Mutating a nanobody against a Paenibacillus DUF3219 protein

The target was a DUF3219 domain-containing protein from Paenibacillus: MTHSDTPVLIRLGDLEIQATQYEDKLFSPSGNSSEPERKWISFDFVITGGQEYHDVTTLLYHPTVEVQVPDRQLQFQAAVHNYFTSVPRLEKDSDTVDVHLELIETIPSNG

The starting nanobody, numbered sequentially rather than by an antibody scheme, was: EVQLVESGGGLVQAGGSLRLSCVASGINISDHLLAWYRQPPGNERDWVATINRYQTFYADSVKGRFTVSRDNAKNTLYLQMNSLEPEDTATYYCWDSLYEIWGQGTLVTVSS

Co-folded model of the target and the binder:
């Protein structure tokens, strides 16, 4: 069952994204009880135009990003856990790209 | 413990090739988002390439010359670097996003 009745606003750094298929949970990567559970979010969105493509790809190449999901009262620093795009790069400014993005809360400083 | 160890760096002439390895221990890296970054002397760490369970992605500066891959049986991430240029000189680090673990790095020096 796919519900996109209300898009979810997500802020990634300075970018605002209207997301669909939004899901959040607490995640433990290995099931190892010595690691704290980390916030995890998963969602889909569409990139339209060359400026948005540039902004999003620049963000995805950094190891971390600040995430805000105001409707869920979430704010955390995240690493890009996974992502998928419908094409490997935008060929024209008028093209659209479907993106699936998964973000996971960063581990507190390792020192 | 979980760790990543890079190897395969060294001194190479411009136009040459190197293959870097990043061996993971303590975890299975299948399906993880893994990336290579490089830090040129005196500069910040720059993104090079990413592999995840769906696709690979490359920085424009290395596209067509570098290939990232993963061997699940050896729990190893690779970076094949061809047509090397002096601007590729850097310490190369592998990174696992899930554990936020960097390797210690392997130095690549490309002489003109």

All structures and changes in binding described here were predicted, not measured.

Round 1 tried Y54H/W95L in the binder. Y54 in CDR2 had rested against target N82 and F84, and W95 in CDR3 against target P63. Upon this double mutation, the complex was predicted to form far less readily. The variant could not be placed reliably. Both side chains shrank, so lost packing was plausible, but neither could be blamed alone.

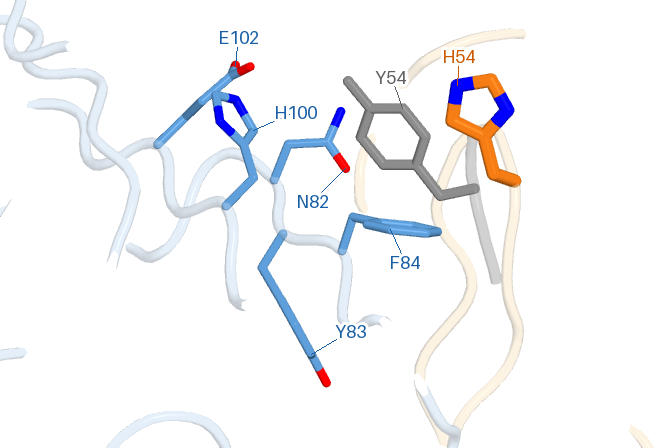
Y54H overlaid on the parent pose, with the old side chain gray, the new one orange, and target N82, Y83, F84, H100 and E102 blue. These views use one predicted model apiece and draw its polar contacts as dashes; only those that persist from model to model count as bonds in the text.

Round 2 was Y54K/S97N, replacing the same tyrosine and a CDR3 serine that hydrogen-bonded to the backbone of target V80. As for this pair, the binder ended up with worse predicted binding. Its position was uncertain, and either the missing ring or a disturbed hydrogen bond might have been responsible.

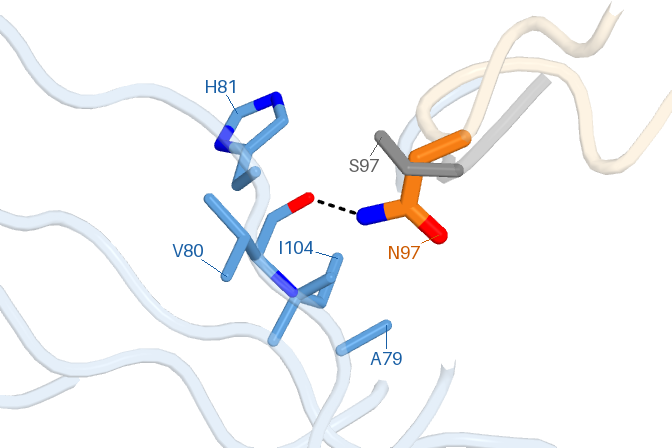
S97N with target A79, V80, H81 and I104.

Round 3 changed only that serine, the partner of target V80, with S97D. Binding-wise, the variant was predicted to be severely impaired. No dependable pose emerged, but burying a charge against the target's backbone was probably costly.

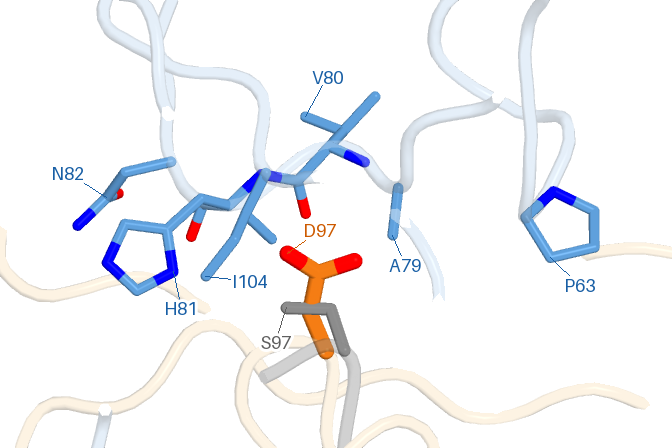
S97D overlaid on the parent pose, near target A79, V80 and H81.

Round 4 tested Q55Y. The glutamine had lain against target F84 and hydrogen-bonded to both the backbone and side chain of target T85. This CDR2 mutation in the binder greatly weakened computed binding. The new contacts were unresolved, though a rigid ring seemed unlikely to reproduce the flexible amide's hydrogen bonds.

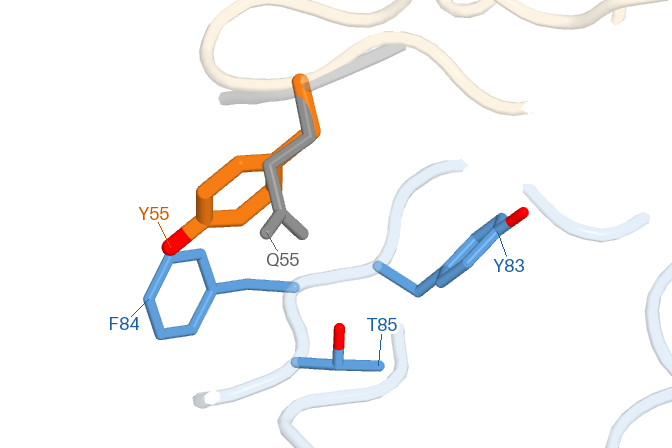
Q55Y overlaid on the parent pose, beside target Y83, F84 and T85.

Round 5 returned to the serine bonded to target V80, with S97V. The binder bearing it was expected to stick far worse than the parent sequence, and had no clear placement. Valine is only modestly larger, which suggested that the lost hydroxyl or the added branching mattered.

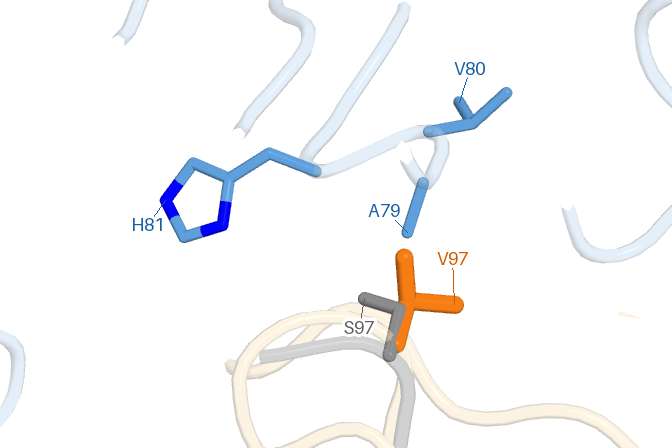
S97V on the parent pose, with target A79, V80 and H81.

Round 6 made L98F in CDR3. The leucine had touched target P29 and H81, while its backbone hydrogen-bonded to target R38. According to the structural model, L98F decreased binding. The phenylalanine kept both packing partners and reached target F27, but the R38 bond disappeared. Elsewhere, binder Y54 came away from target N82 and F84, although binder T50 and S97 gained hydrogen bonds. The larger ring may have shifted the whole nanobody, costing more than it added.

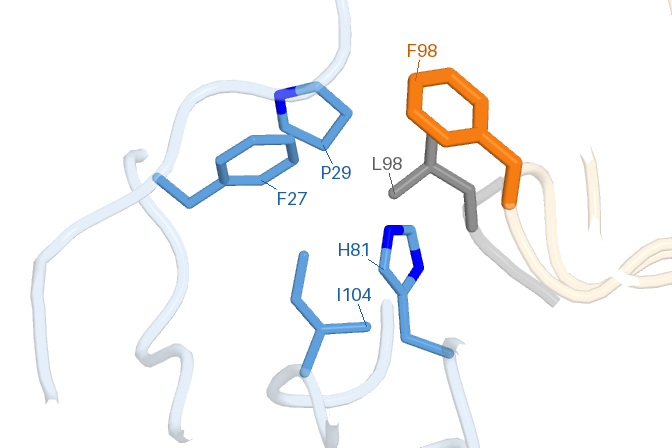
L98F with target F27, P29, H81 and I104.

Round 7 combined S97V/E100I. Besides the serine's bond to target V80, this involved binder E100, which had formed a salt bridge with target R38, packed against target T106 and I107, and bonded to the latter's backbone. With both mutations, the modelled complex formed much less readily and had no trustworthy geometry. S97V alone had already done comparable harm, so little could be learned about E100I.

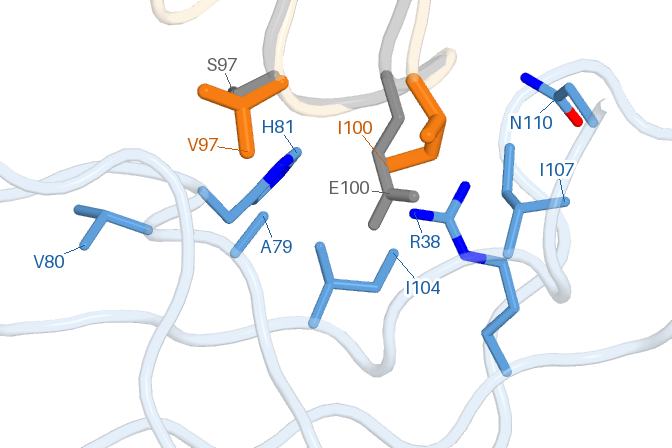
S97V/E100I on the parent pose, with target residues including R38, V80 and I107.

Round 8 introduced N52L in CDR2, where the asparagine had nestled against target N82 and hydrogen-bonded to it and to the backbone of target Y83. The binder ended up binding far worse in the prediction, without a settled pose. Leucine is similar in size but has no side-chain hydrogen bonds to offer, which pointed to the amide as the important feature.

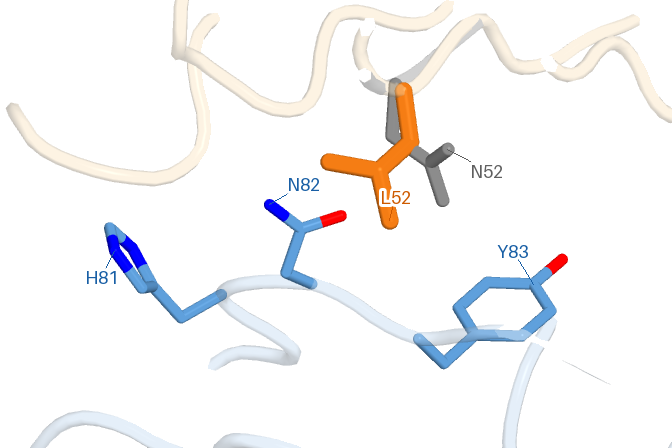
N52L on the parent pose, beside target H81, N82 and Y83.

Round 9 tried S97I, again opposite the backbone of target V80. In predicted binding, the variant was heavily impaired, and its contacts could not be assigned. Like the earlier replacements, it suggested a tight site suited to a small hydrogen-bonding side chain.

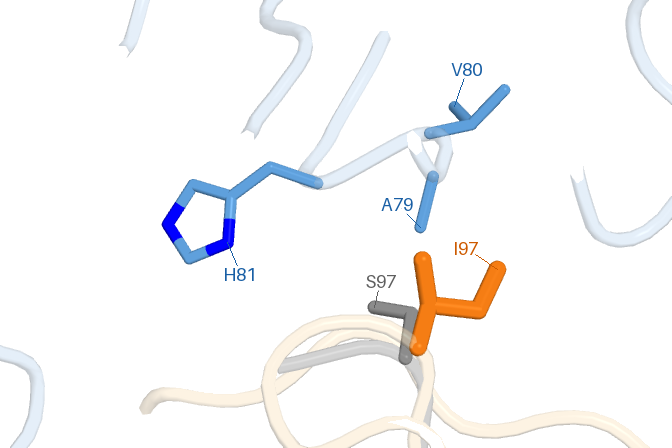
S97I on the parent pose, with target A79, V80 and H81.

Round 10 paired L33Y/Y54N. L33 in CDR1 had sat against target V80, H81 and Y83, and Y54 against target N82 and F84. These loop mutations in the binder left computed binding about as it was, and were not kept. Y33 contacted target V80, H81 and N82, while N54 only grazed target F84. Either both changes mattered little or one offset the other.

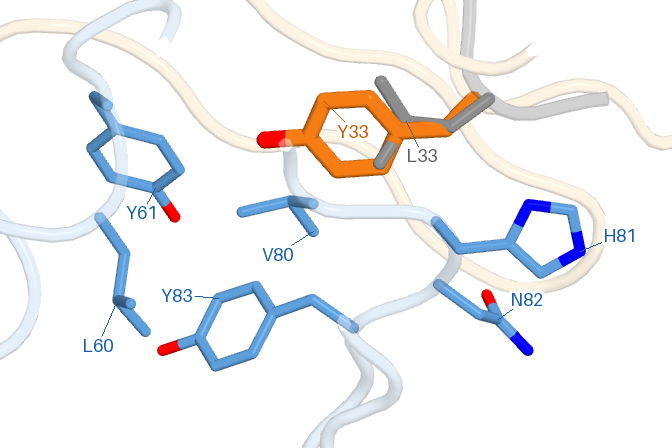
L33Y among target L60, Y61, V80, H81, N82 and Y83.

Round 11 made L33N alone, replacing the leucine that lay against target V80, H81 and Y83. The binder bearing it was predicted to stick better than the parent sequence, and became the new parent. N33 only brushed those residues, so its own contacts did not explain the gain. Elsewhere, the backbone of binder R53 bonded to target N82, binder Y54 bonded to target E102, and binder L98 traded target H81 for I104. The asparagine may have let neighbouring loops settle more favourably.

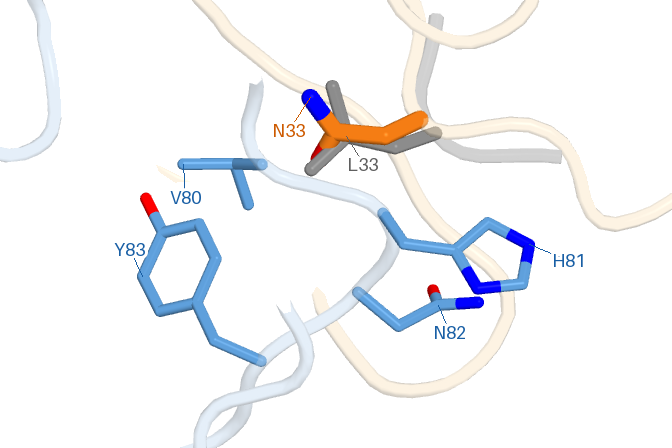
L33N with target V80, H81, N82 and Y83.

Round 12 added Y54W/E100N to the L33N parent. Binder Y54 now touched target N82, Y83, F84 and H100 and bonded to target E102, while binder E100 still engaged target R38, T106 and I107. According to the structural model, the pair greatly increased binding, and both were carried forward.

W54 lay against target N82, F84 and H100, without the E102 bond. N100 gave up the salt bridge, kept the backbone bond to target I107 and touched target S109. Binder N33 now bonded to the backbone of target V80 and packed against H81, binder Y37 switched its backbone partner from target Y61 to L60, and binder R53 largely released target N82. A broader ring plausibly suited the partly aromatic patch, but the two mutations were not tested separately.

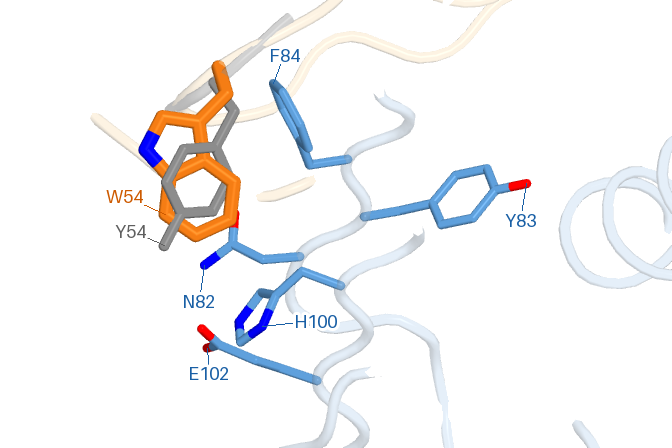
Y54W with target N82, Y83, F84, H100 and E102.

Round 13 put N33D/W95F on this new parent. N33 had held the backbone of target V80 and touched H81, and W95 had covered target P63 and A79. Upon these mutations, the complex was predicted to form far less readily, with no reliable arrangement. Aspartate cannot donate a hydrogen bond as asparagine does, and phenylalanine covers less surface than tryptophan, so either could have hurt.

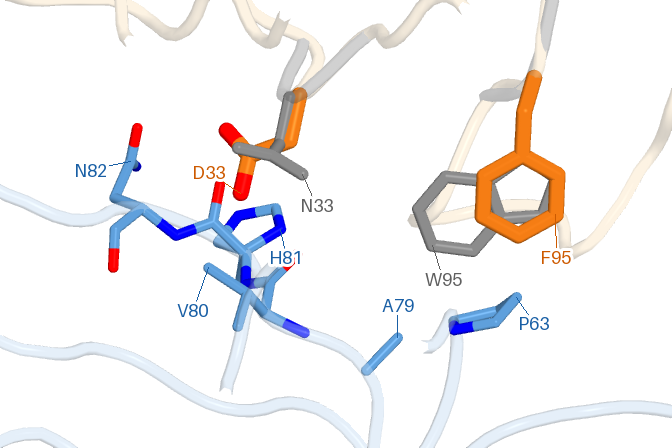
N33D/W95F on the parent pose, with target P63, A79, V80, H81 and N82.

Round 14 tested F57Y/S97W. F57 in CDR2 had leaned on target L60 and Y83, and S97 still bonded to target V80. As for this combination, the binder ended up with much poorer expected binding and no credible pose. Crowding at position 97 fitted the earlier rounds, though F57Y could have contributed.

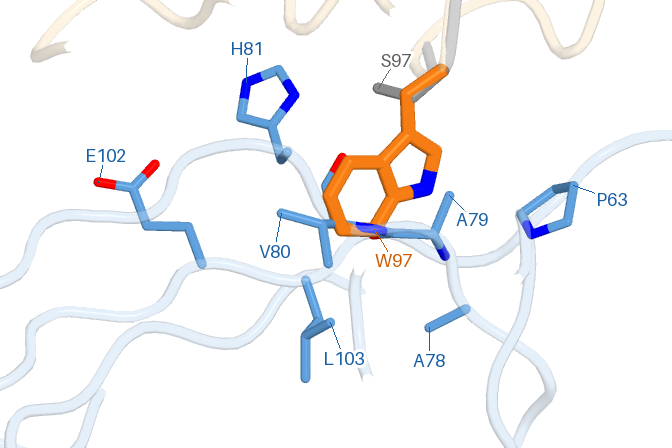
S97W on the parent pose, with target residues including P63, A79, V80 and H81.

Round 15 made R53V/F57L. R53 had only skimmed target N82, whereas F57 contacted target L60 and Y83. Binding-wise, the variant was impaired in the prediction. V53 remained peripheral, and L57 kept target Y83 but lost L60. Binder W47 also lost target L60, binder Y37 returned to target Y61, and binder N33 stopped packing against target V80. Looser packing around L60 was a likely cause, although R53V could not be excluded.

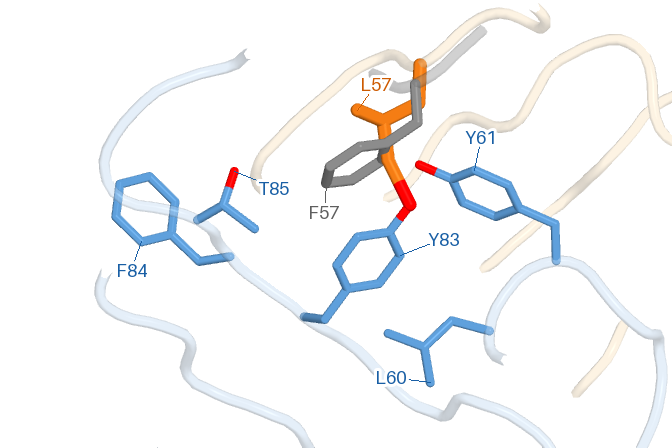
F57L with target L60, Y61, Y83, F84 and T85.

Round 16 tried R53P/L98I. R53 had made marginal contact with target N82, while L98 had fitted against target P29, H81 and I104 and bonded through its backbone to target R38. These CDR2 and CDR3 mutations in the binder sharply weakened predicted binding, leaving the pose undetermined. Proline might have distorted CDR2, or isoleucine's branch near the backbone might have spoiled the CDR3 fit.

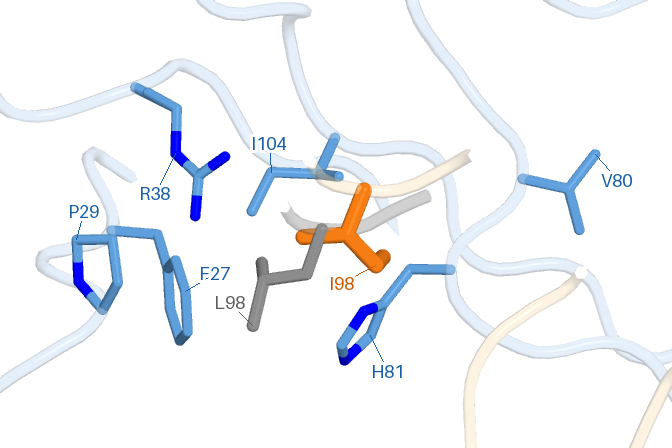
L98I with target F27, P29, R38, V80, H81 and I104.

The best design overall was L33N/Y54W/E100N, with a confidently modelled interface and far better predicted binding than the start: EVQLVESGGGLVQAGGSLRLSCVASGINISDHNLAWYRQPPGNERDWVATINRWQTFYADSVKGRFTVSRDNAKNTLYLQMNSLEPEDTATYYCWDSLYNIWGQGTLVTVSS

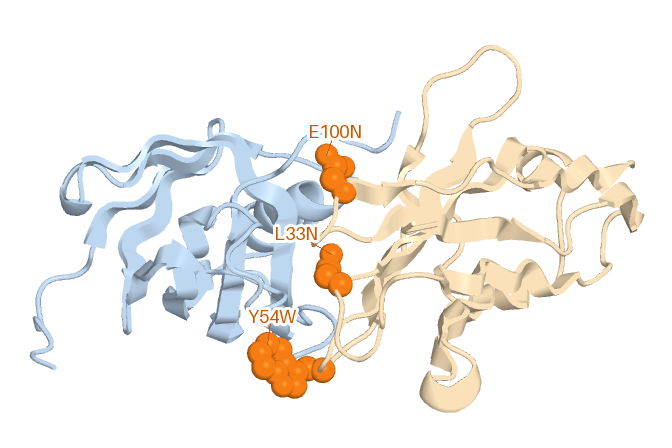
The final complex, with the target pale blue, the binder pale orange and the mutated side chains as orange spheres.

The predictions favoured a binder that met the target's strand backbone with neutral polar side chains: N33 and S97 at target V80, N52 at target Y83, and Q55 at target T85. Around these, the favoured design placed W54 on target N82, F84 and H100, F57 and W47 on target L60, W95 and W102 on target P63, and L98 among target P29, H81 and I104. Binder N100 held the backbone of target I107, and the salt bridge to target R38 appeared dispensable, at least alongside W54.

The predictions argued most consistently against anything larger than serine at binder position 97, and also against leucine at 52, tyrosine at 55 and phenylalanine at 98. Aspartate at 33, proline at 53, isoleucine at 98 and smaller side chains at 57 or 95 looked risky too, but were seen only in double mutants.